Mutating an antibody Fv against the TRAM domain of RimO

The starting design is an antibody Fv that sits against the strands of its target, the TRAM domain of the ribosomal protein uS12 methylthiotransferase RimO from Leptospira biflexa serovar Patoc. All structures and binding effects described here are computed, and none has been measured.

Target sequence: QNRIGKIYPCVVDEVLDDGAIVRRLQDAPEIDEVVYVETKDLKLGQFGKVRVDSFYELDMSGTWVD

Starting design: VH: QVQLQESGPGLVKPSETLSLTCTVSGGSISQGGFRWGWIRQPPGKGLEWIGSISSDGNTKYNPSLKSRVTISVDTSKNQFSLKMNSMTAADTAVYYCARLFFVISKGDGYRKTTAADYWGQGTLVTVSS VL: QSALTQPPSVSGAPGQRVAISCTGSSANIGGGYSVHWYQQLPRTAPKLLIYGANRRFSGVPDRFSGSQSGTSASLVITGLQPEDEADYFCQSYDHSLKADVFGTGTKVTVL

Computed backbone of the complex, before any changes:
């Protein structure tokens, strides 16, 4: 399945120094497929959208979309 | 396939500024999800991370070099660049540009890191009068 | 002086096993920053071999494996072949230096 370039509704699961880890909605909370974004100032539990930009095995990175 | 190619002068006089450009082909800097980095290697020695830049211009620099390093990106040319002021003989090295990807390892308990998956072929910069 | 230390050299005969250590500290490997490994053939750019401690990069033979524990990491090459003769570097992040750091490098010689 080609996820690159797709935009998904998401929630912030973890806030990091220079970014955050987000989980796409409709994935169960115990699913380990997450997306790293380099967006600052996101808050734990914040809803939004993420565009998936890269995919390395199970690791994704992307861009927070307002 | 993504390819990176360094360009710039091979000889720099002491105290002058090094200026290098990395041209990316087979992929787009503006895509996001990666950082674009500079790494150097003095002849016969190890590797030193210089710094990196994201597609939107966010820079990170090795603090030991930060006072004299500037990395910039031009997404319209699919290029990123390194400037390093006040060059000395100690700065003689092969300079590499590289694409950096994020290693998340969520399930393994590791913290976020970056690794370099594509490298340019490198360009030797000699600092000599 | 280096944040990550490797033995300067290791050697083995074809078919043998060699191991390369990467010794760090609580500021890097011990702080939870996973180790990546690169192979550098003579007069070429480094190539990614292992990332995230133990994940092989695309196209890397399964005779290469990695691990980390505590403040150290290890790259193991089994079934050593002549083309494995190269320099090998580990990499991690050091939160005290606020920089990516590379190991001192290990030359693998195939006898």
């Amino acid at each position: 399945q080609n996820r690159i370039g797709k935009i998904y509704p998401c929630v912030v699961d973890e806030v990091l120094d220079d970014g955050a880890i987000v989980r796409r909605l409709q994935d169960a909370p115990e699913i380990d497929e997450v997306v790293y974004v380099e967006t600052k100032d996101l808050k734990l539990g914040q809803f939004g959208k993420v565009r998936v930009d890269s995919f390395y095995e199970l690791d994704m990175s992307g861009t927070w979309v307002d | 396939q993504v390819q990176l190619q360094e360009s710039g002068p091979g000889l720099v006089k002491p105290s002058e500024t090094l200026s290098l450009t990395c041209t990316v082909s087979g992929g787009s800097i503006s895509q996001g999800g990666f950082r674009w980095g500079w790494i150097r290697q003095p002849p016969g020695k190890g590797l030193e991370w210089i710094g990196s830049i994201s597609s939107d211009g966010n820079t990170k620099y090795n603090p030991s070099l930060k006072s004299r390093v500037t990395i910039s990106v031009d997404t319209s040319k699919n290029q990123f660049s390194l400037k390093m002021n006040s060059m000395t003989a100690a700065d003689t090295a092969v300079y590499y540009c590289a694409r950096l990807f994020f290693v998340i390892s969520k399930g393994d308990g590791y913290r976020k890191t970056t690794a370099a998956d594509y490298w340019g072929q490198g360009t030797l910069v000699t600092v000599s009068s | 002086q280096s944040a990550l230390t490797q033995p300067p050299s290791v050697s083995g005969a074809p078919g043998q096993r060699v191991a390369i250590s990467c010794t760090g500290s609580s500021a890097n490997i011990g702080g939870g920053y996973s180790v990546h490994w690169y192979q550098q053939l003579p007069r070429t750019a480094p190539k990614l071999l292992i990332y995230g401690a133990n994940r092989r990069f695309s196209g890397v033979p399964d005779r290469f494996s990695g691990s980390q524990s505590g403040t150290s990491a290890s790259l193991v090459i089994t079934g050593l072949q002549p083309e494995d003769e190269a320099d090998y570097f580990c990499q991690s992040y050091d939160h005290s230096l606020k920089a990516d750091v590379f190991g001192t490098g290990t030359k693998v010689t195939v006898l």

Numbering runs sequentially along each chain and follows no antibody scheme. The target face mixes acidic side chains with exposed tyrosines. Heavy-chain Arg35 and Lys60 form salt bridges with target Glu38 and Asp18, while CDR-H3 lies against target Tyr36 and Tyr56. The light chain meets target Tyr56, Glu57 and Asp59. Each candidate is made from the best design so far, called the reference, and replaces it only if predicted to bind better.

Introduced into the starting design, heavy-chain Phe102Met, Ile104Asp and Asp117Arg produce a large loss in predicted binding. The original phenylalanine and isoleucine rest on target Tyr36, and the aspartate hydrogen-bonds to target Tyr56. The candidate has no reliable pose, so repulsion between heavy-chain Asp104 and target Asp59 is only one possible cause.

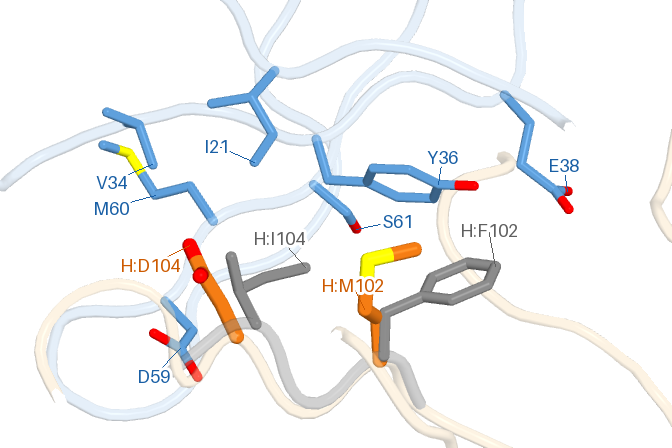
Heavy-chain Phe102Met and Ile104Asp are laid onto the earlier pose near target Tyr36, Glu38 and Asp59, with old side chains gray, new ones orange and target residues blue. In every panel, a dashed line is a polar contact in that particular model; the discussion ignores those that don't recur across predictions.

There is reason to expect that light-chain Lys98Asn makes binding stronger. Neither side chain keeps contact with the target from this CDR-L3 position. Elsewhere, heavy-chain Phe34 settles against target Tyr56 as heavy-chain Asp117 and light-chain Phe57 lose their packing there. These shifts do not clearly explain the gain, but the candidate becomes the reference.

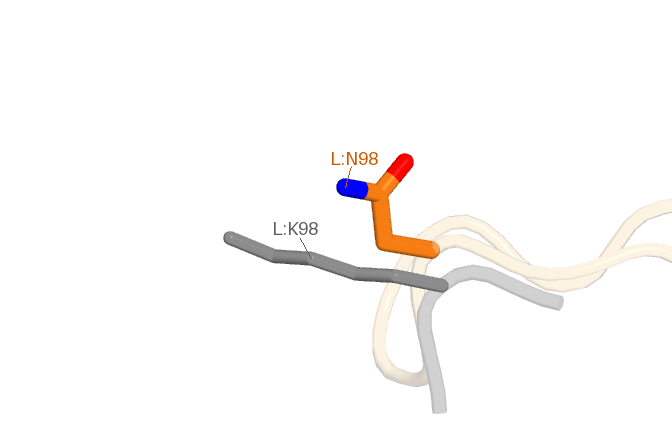
Light-chain Lys98Asn is shown with no target residue near enough to draw.

With heavy-chain Thr114Tyr, predicted affinity is maintained. This CDR-H3 position stays off the target. Elsewhere, added packing by heavy-chain Phe101 and Phe102 may offset the hydrogen bonds lost from CDR-H1.

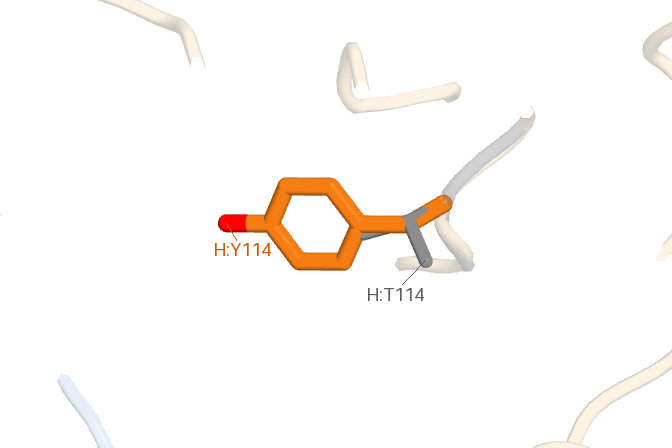
Heavy-chain Thr114Tyr is shown with the old binder laid onto the new pose and no target residue nearby.

Heavy-chain Gly109Ser appears inconsequential for modelled binding. Glycine only grazes target Glu14, whereas serine hydrogen-bonds to it, perhaps gaining little over the bonds both would make with water.

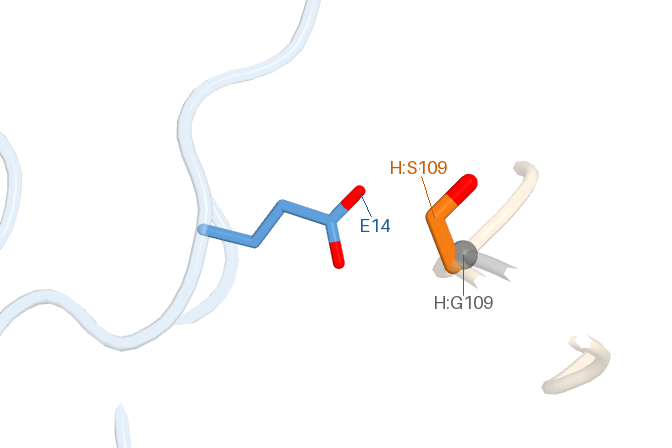
Heavy-chain Gly109Ser is shown beside target Glu14.

The heavy-chain Phe34Met candidate shows essentially no change in computed affinity. The CDR-H1 ring lies against target Ser54 and Tyr56, while methionine just reaches Ser54, which suggests that this packing is dispensable.

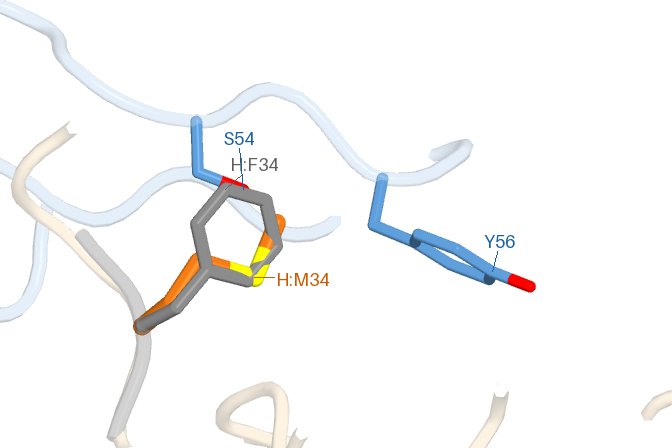
Heavy-chain Phe34Met is shown with target Ser54 and Tyr56.

Introduced into the reference, heavy-chain Tyr110Gly produces a loss in predicted binding. The CDR-H3 tyrosine covers target Glu14, Ile21 and Val34 and hydrogen-bonds to target Arg23. Glycine keeps only the existing backbone hydrogen bond to Glu14. Because the mutation stands alone, it points to the value of the side chain, whose ring can shield nonpolar surface while its hydroxyl meets a polar neighbor.

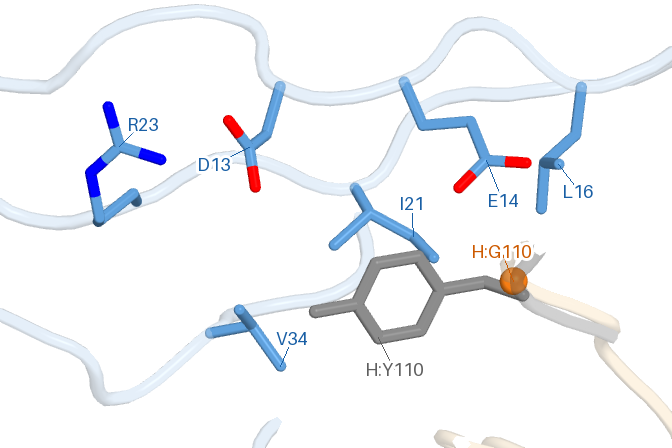
Heavy-chain Tyr110Gly is shown with target Glu14, Ile21, Arg23 and Val34.

Heavy-chain Arg99Gly and Ile104Trp together are expected to make binding much weaker. In the reference, the arginine hydrogen-bonds to target Tyr56 and the isoleucine fits against target Ile21 and Tyr36. Glycine may loosen CDR-H3, or tryptophan may fit poorly, but without a trustworthy pose neither explanation can be checked.

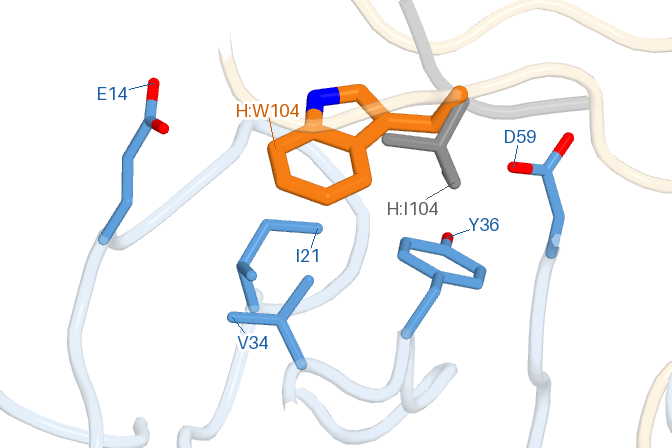
Heavy-chain Ile104Trp is shown with target Ile21, Val34, Tyr36 and Asp59.

With light-chain Arg55Phe and Phe57Leu, both in CDR-L2, predicted affinity holds steady. Position 55 trades a salt bridge to target Asp59 for packing against target Glu57, and position 57 gives up a faint contact with target Tyr56. The salt bridge seems replaceable.

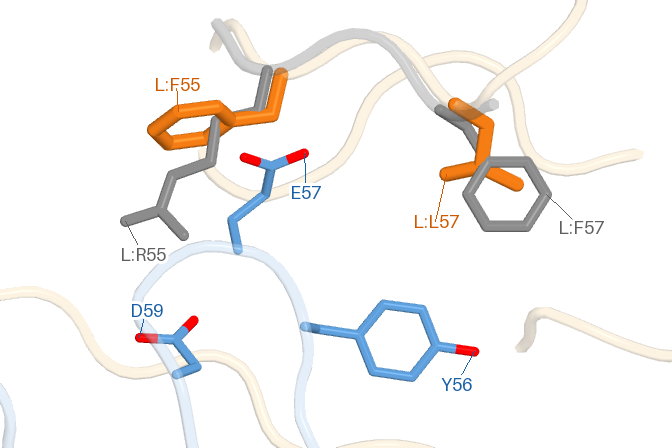
Light-chain Arg55Phe and Phe57Leu are shown with target Tyr56, Glu57 and Asp59.

Light-chain Tyr51Asn, Arg55Thr and Phe57Asp appear to matter little for computed binding. The framework tyrosine's hydrogen bond to target Glu57 disappears, as do the salt bridge to target Asp59 and some heavy-chain contacts with target Tyr56. The new aspartate hydrogen-bonds to Tyr56 but lies near the like charge of Glu57. Such tolerance suggests that this light-chain edge contributes little.

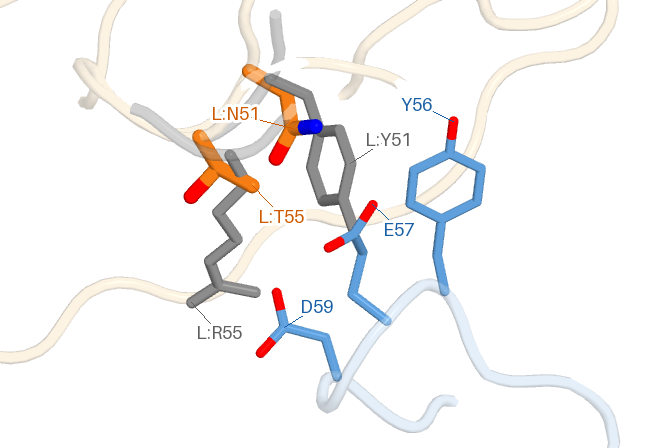
Light-chain Arg55Thr and Tyr51Asn are shown with target Tyr56, Glu57 and Asp59.

The candidate carrying heavy-chain Gly32Ser and Arg35Phe shows a loss in predicted affinity. Serine adds packing against target Asp53, but phenylalanine abandons the arginine's salt bridge to target Glu38. CDR-H1 also loses hydrogen bonds to target Asp53, Ser54 and Ser61. Either the missing charge or a disturbed loop could be responsible.

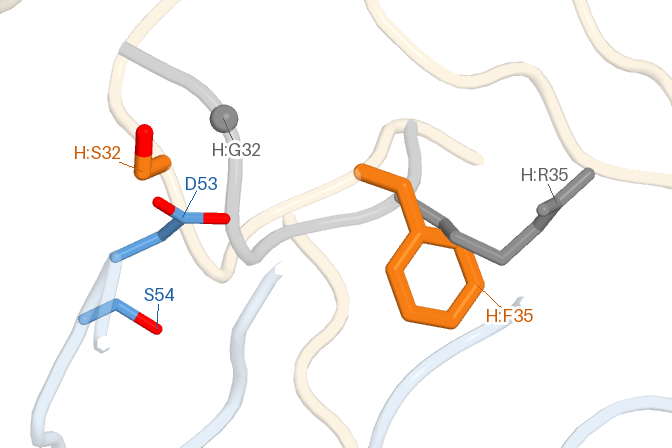
Heavy-chain Gly32Ser and Arg35Phe are shown with target Asp53 and Ser54, the old binder laid onto the new pose.

Introduced together, heavy-chain Gln31Lys, Phe101Lys and Tyr110Met produce a loss in modelled binding. Lys31 drops a hydrogen bond to the backbone of target Asp53, while Lys101 stays against target Tyr56 and gains a salt bridge to target Asp59. Met110 still covers target Ile21 and Val34 but lacks the tyrosine's packing on target Glu14 and bond to target Arg23. The result fits that of Tyr110Gly, although no mutation is isolated here.

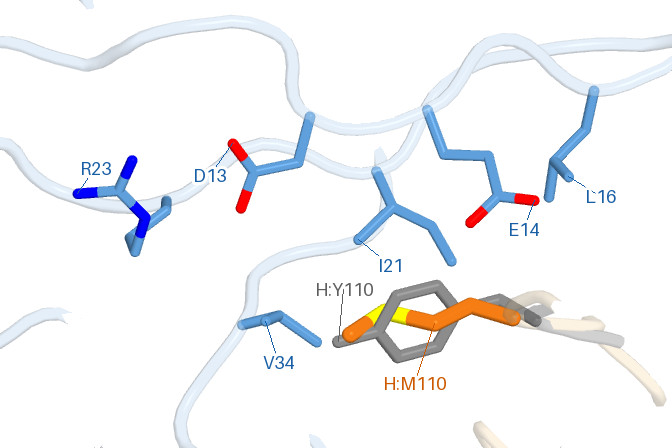
Heavy-chain Tyr110Met is shown with target Glu14, Ile21, Arg23 and Val34.

There is reason to expect that heavy-chain Gln31Asp and Phe34Tyr make binding neither stronger nor weaker. Aspartate loses the bond to the backbone of target Asp53. Tyrosine stays against target Ser54 but leaves target Tyr56, which light-chain Phe57 now meets. The glutamine's hydrogen bond therefore seems inessential.

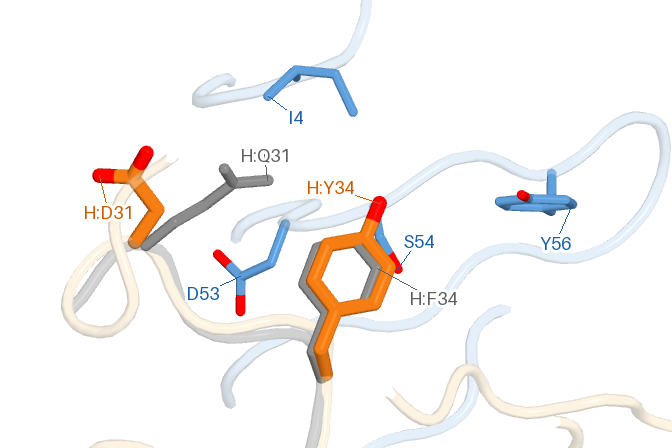
Heavy-chain Phe34Tyr and Gln31Asp are shown with target Ile4, Asp53, Ser54 and Tyr56.

With heavy-chain Phe34Tyr and Lys112Val and light-chain His95Lys, predicted affinity improves. Tyr34 again keeps only the packing on target Ser54. Val112 gives up a salt bridge to target Asp18 but remains against target Tyr36, and heavy-chain Ile104 gains packing on target Val34 and Asp59. In CDR-L3, where histidine has no lasting contact, Lys95 pairs with target Asp17. Since Phe34Tyr also occurs in the preceding neutral candidate, the new charge pair and the nonpolar packing are likelier sources of the gain. All three mutations enter the reference.

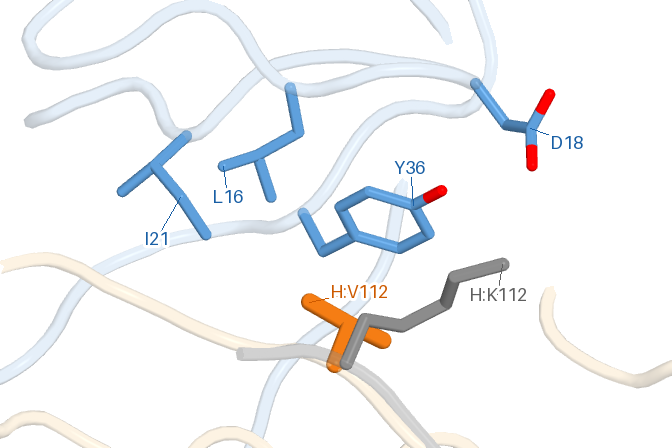
Heavy-chain Lys112Val is shown with target Leu16, Asp18, Ile21 and Tyr36.

Heavy-chain Gln31Lys, Arg35Asn and Phe102Ala appear detrimental to predicted binding. Lys31 again loses the bond to target Asp53, and Asn35 reduces the salt bridge with target Glu38 to a hydrogen bond. Ala102 touches target Tyr36 but cannot reach target Glu38 and Ser61 as the ring does. Lost charge and lost bulk may both contribute.

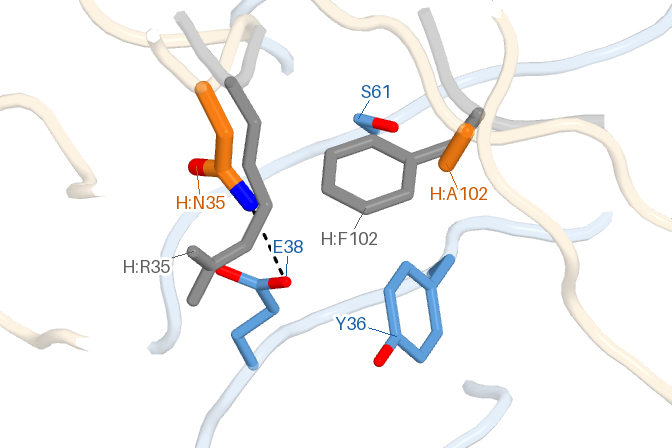
Heavy-chain Phe102Ala and Arg35Asn are shown with target Tyr36, Glu38 and Ser61.

The candidate with heavy-chain Ser54Thr and Val103Tyr and light-chain Arg55His shows no appreciable change in computed affinity. Threonine, like serine, merely brushes target Glu38. Tyrosine loses the valine's slight contact with target Asp59, and histidine loses the salt bridge to it, which again seems expendable.

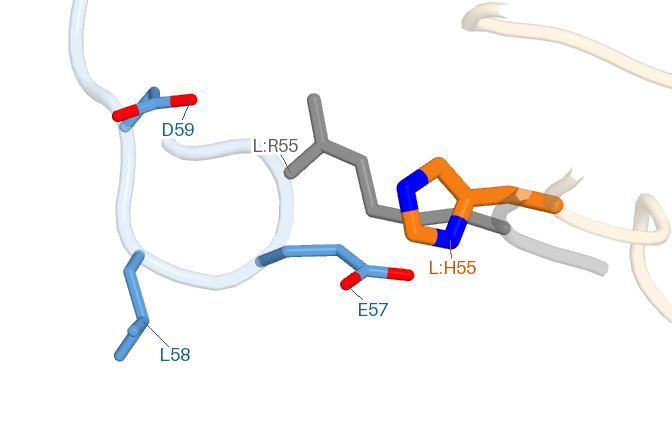
Light-chain Arg55His is shown with target Glu57, Leu58 and Asp59.

Introduced into the reference, heavy-chain Gly109Pro and Tyr110Leu lower predicted binding. Proline makes no lasting contact. Leucine still lies against target Glu14 and Ile21 but loses target Val34, the hydrogen bonds to target Arg23 and Asp32, and the backbone bond to Glu14. The missing ring and hydroxyl probably matter, and proline may also distort the loop.

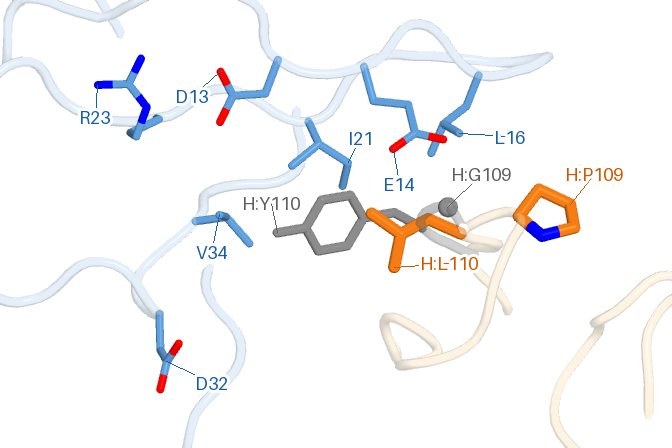
Heavy-chain Tyr110Leu and Gly109Pro are shown with target Glu14, Ile21, Arg23, Asp32 and Val34.

There is reason to expect that heavy-chain Val103Lys and Asp117Phe make binding much stronger. Where valine scarcely reaches target Asp59, lysine lies along it and forms a salt bridge, and light-chain Arg55 gives up its own bridge there. Phe117 replaces an aspartate that has no stable contact in the reference and sets a ring against target Tyr56. CDR-H1 also adjusts around target Ile4 and Ser54. Both mutations make CDR-H3 more positive, which plausibly suits an acidic face, but their contributions cannot be separated. Both are kept.

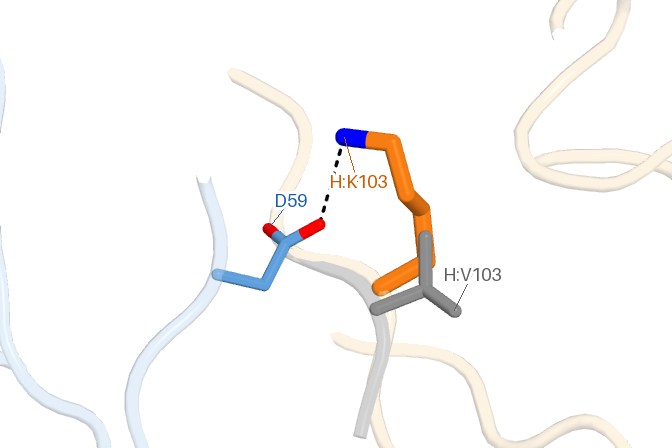
Heavy-chain Val103Lys is shown beside target Asp59.

This candidate is the best overall, with a confidently modelled interface and far better predicted binding than the start. It carries heavy-chain Phe34Tyr, Val103Lys, Lys112Val and Asp117Phe, with light-chain His95Lys and Lys98Asn.

Final design: VH: QVQLQESGPGLVKPSETLSLTCTVSGGSISQGGYRWGWIRQPPGKGLEWIGSISSDGNTKYNPSLKSRVTISVDTSKNQFSLKMNSMTAADTAVYYCARLFFKISKGDGYRVTTAAFYWGQGTLVTVSS VL: QSALTQPPSVSGAPGQRVAISCTGSSANIGGGYSVHWYQQLPRTAPKLLIYGANRRFSGVPDRFSGSQSGTSASLVITGLQPEDEADYFCQSYDKSLNADVFGTGTKVTVL

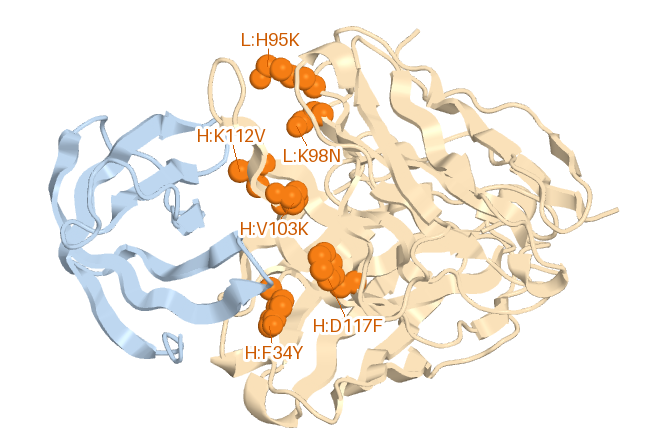
The final complex shows the target in pale blue and the binder in pale orange, with side chains that differ from the start as orange spheres.

The predictions favor an interface carried by aromatic and nonpolar side chains in CDR-H3. Heavy-chain Tyr110, over target Ile21 and Val34, has the clearest support, since every candidate replacing it fares worse. Heavy-chain Phe102, Ile104 and Val112 cover target Tyr36, and heavy-chain Phe101 and Phe117 meet target Tyr56. Around these, the predictions favor positive residues that reach target acids: heavy-chain Arg35 for Glu38, heavy-chain Lys103 for Asp59 and light-chain Lys95 for Asp17, although each is tested only alongside other mutations. Light-chain Asn98 is also favored, for no evident reason.

Heavy-chain position 34 and light-chain positions 51, 55 and 57 tolerate the replacements tried. The predictions argue against removing heavy-chain Tyr110 and, less certainly, against neutralizing heavy-chain Arg35, shrinking heavy-chain Phe102, or putting an acidic or very bulky residue at heavy-chain position 104.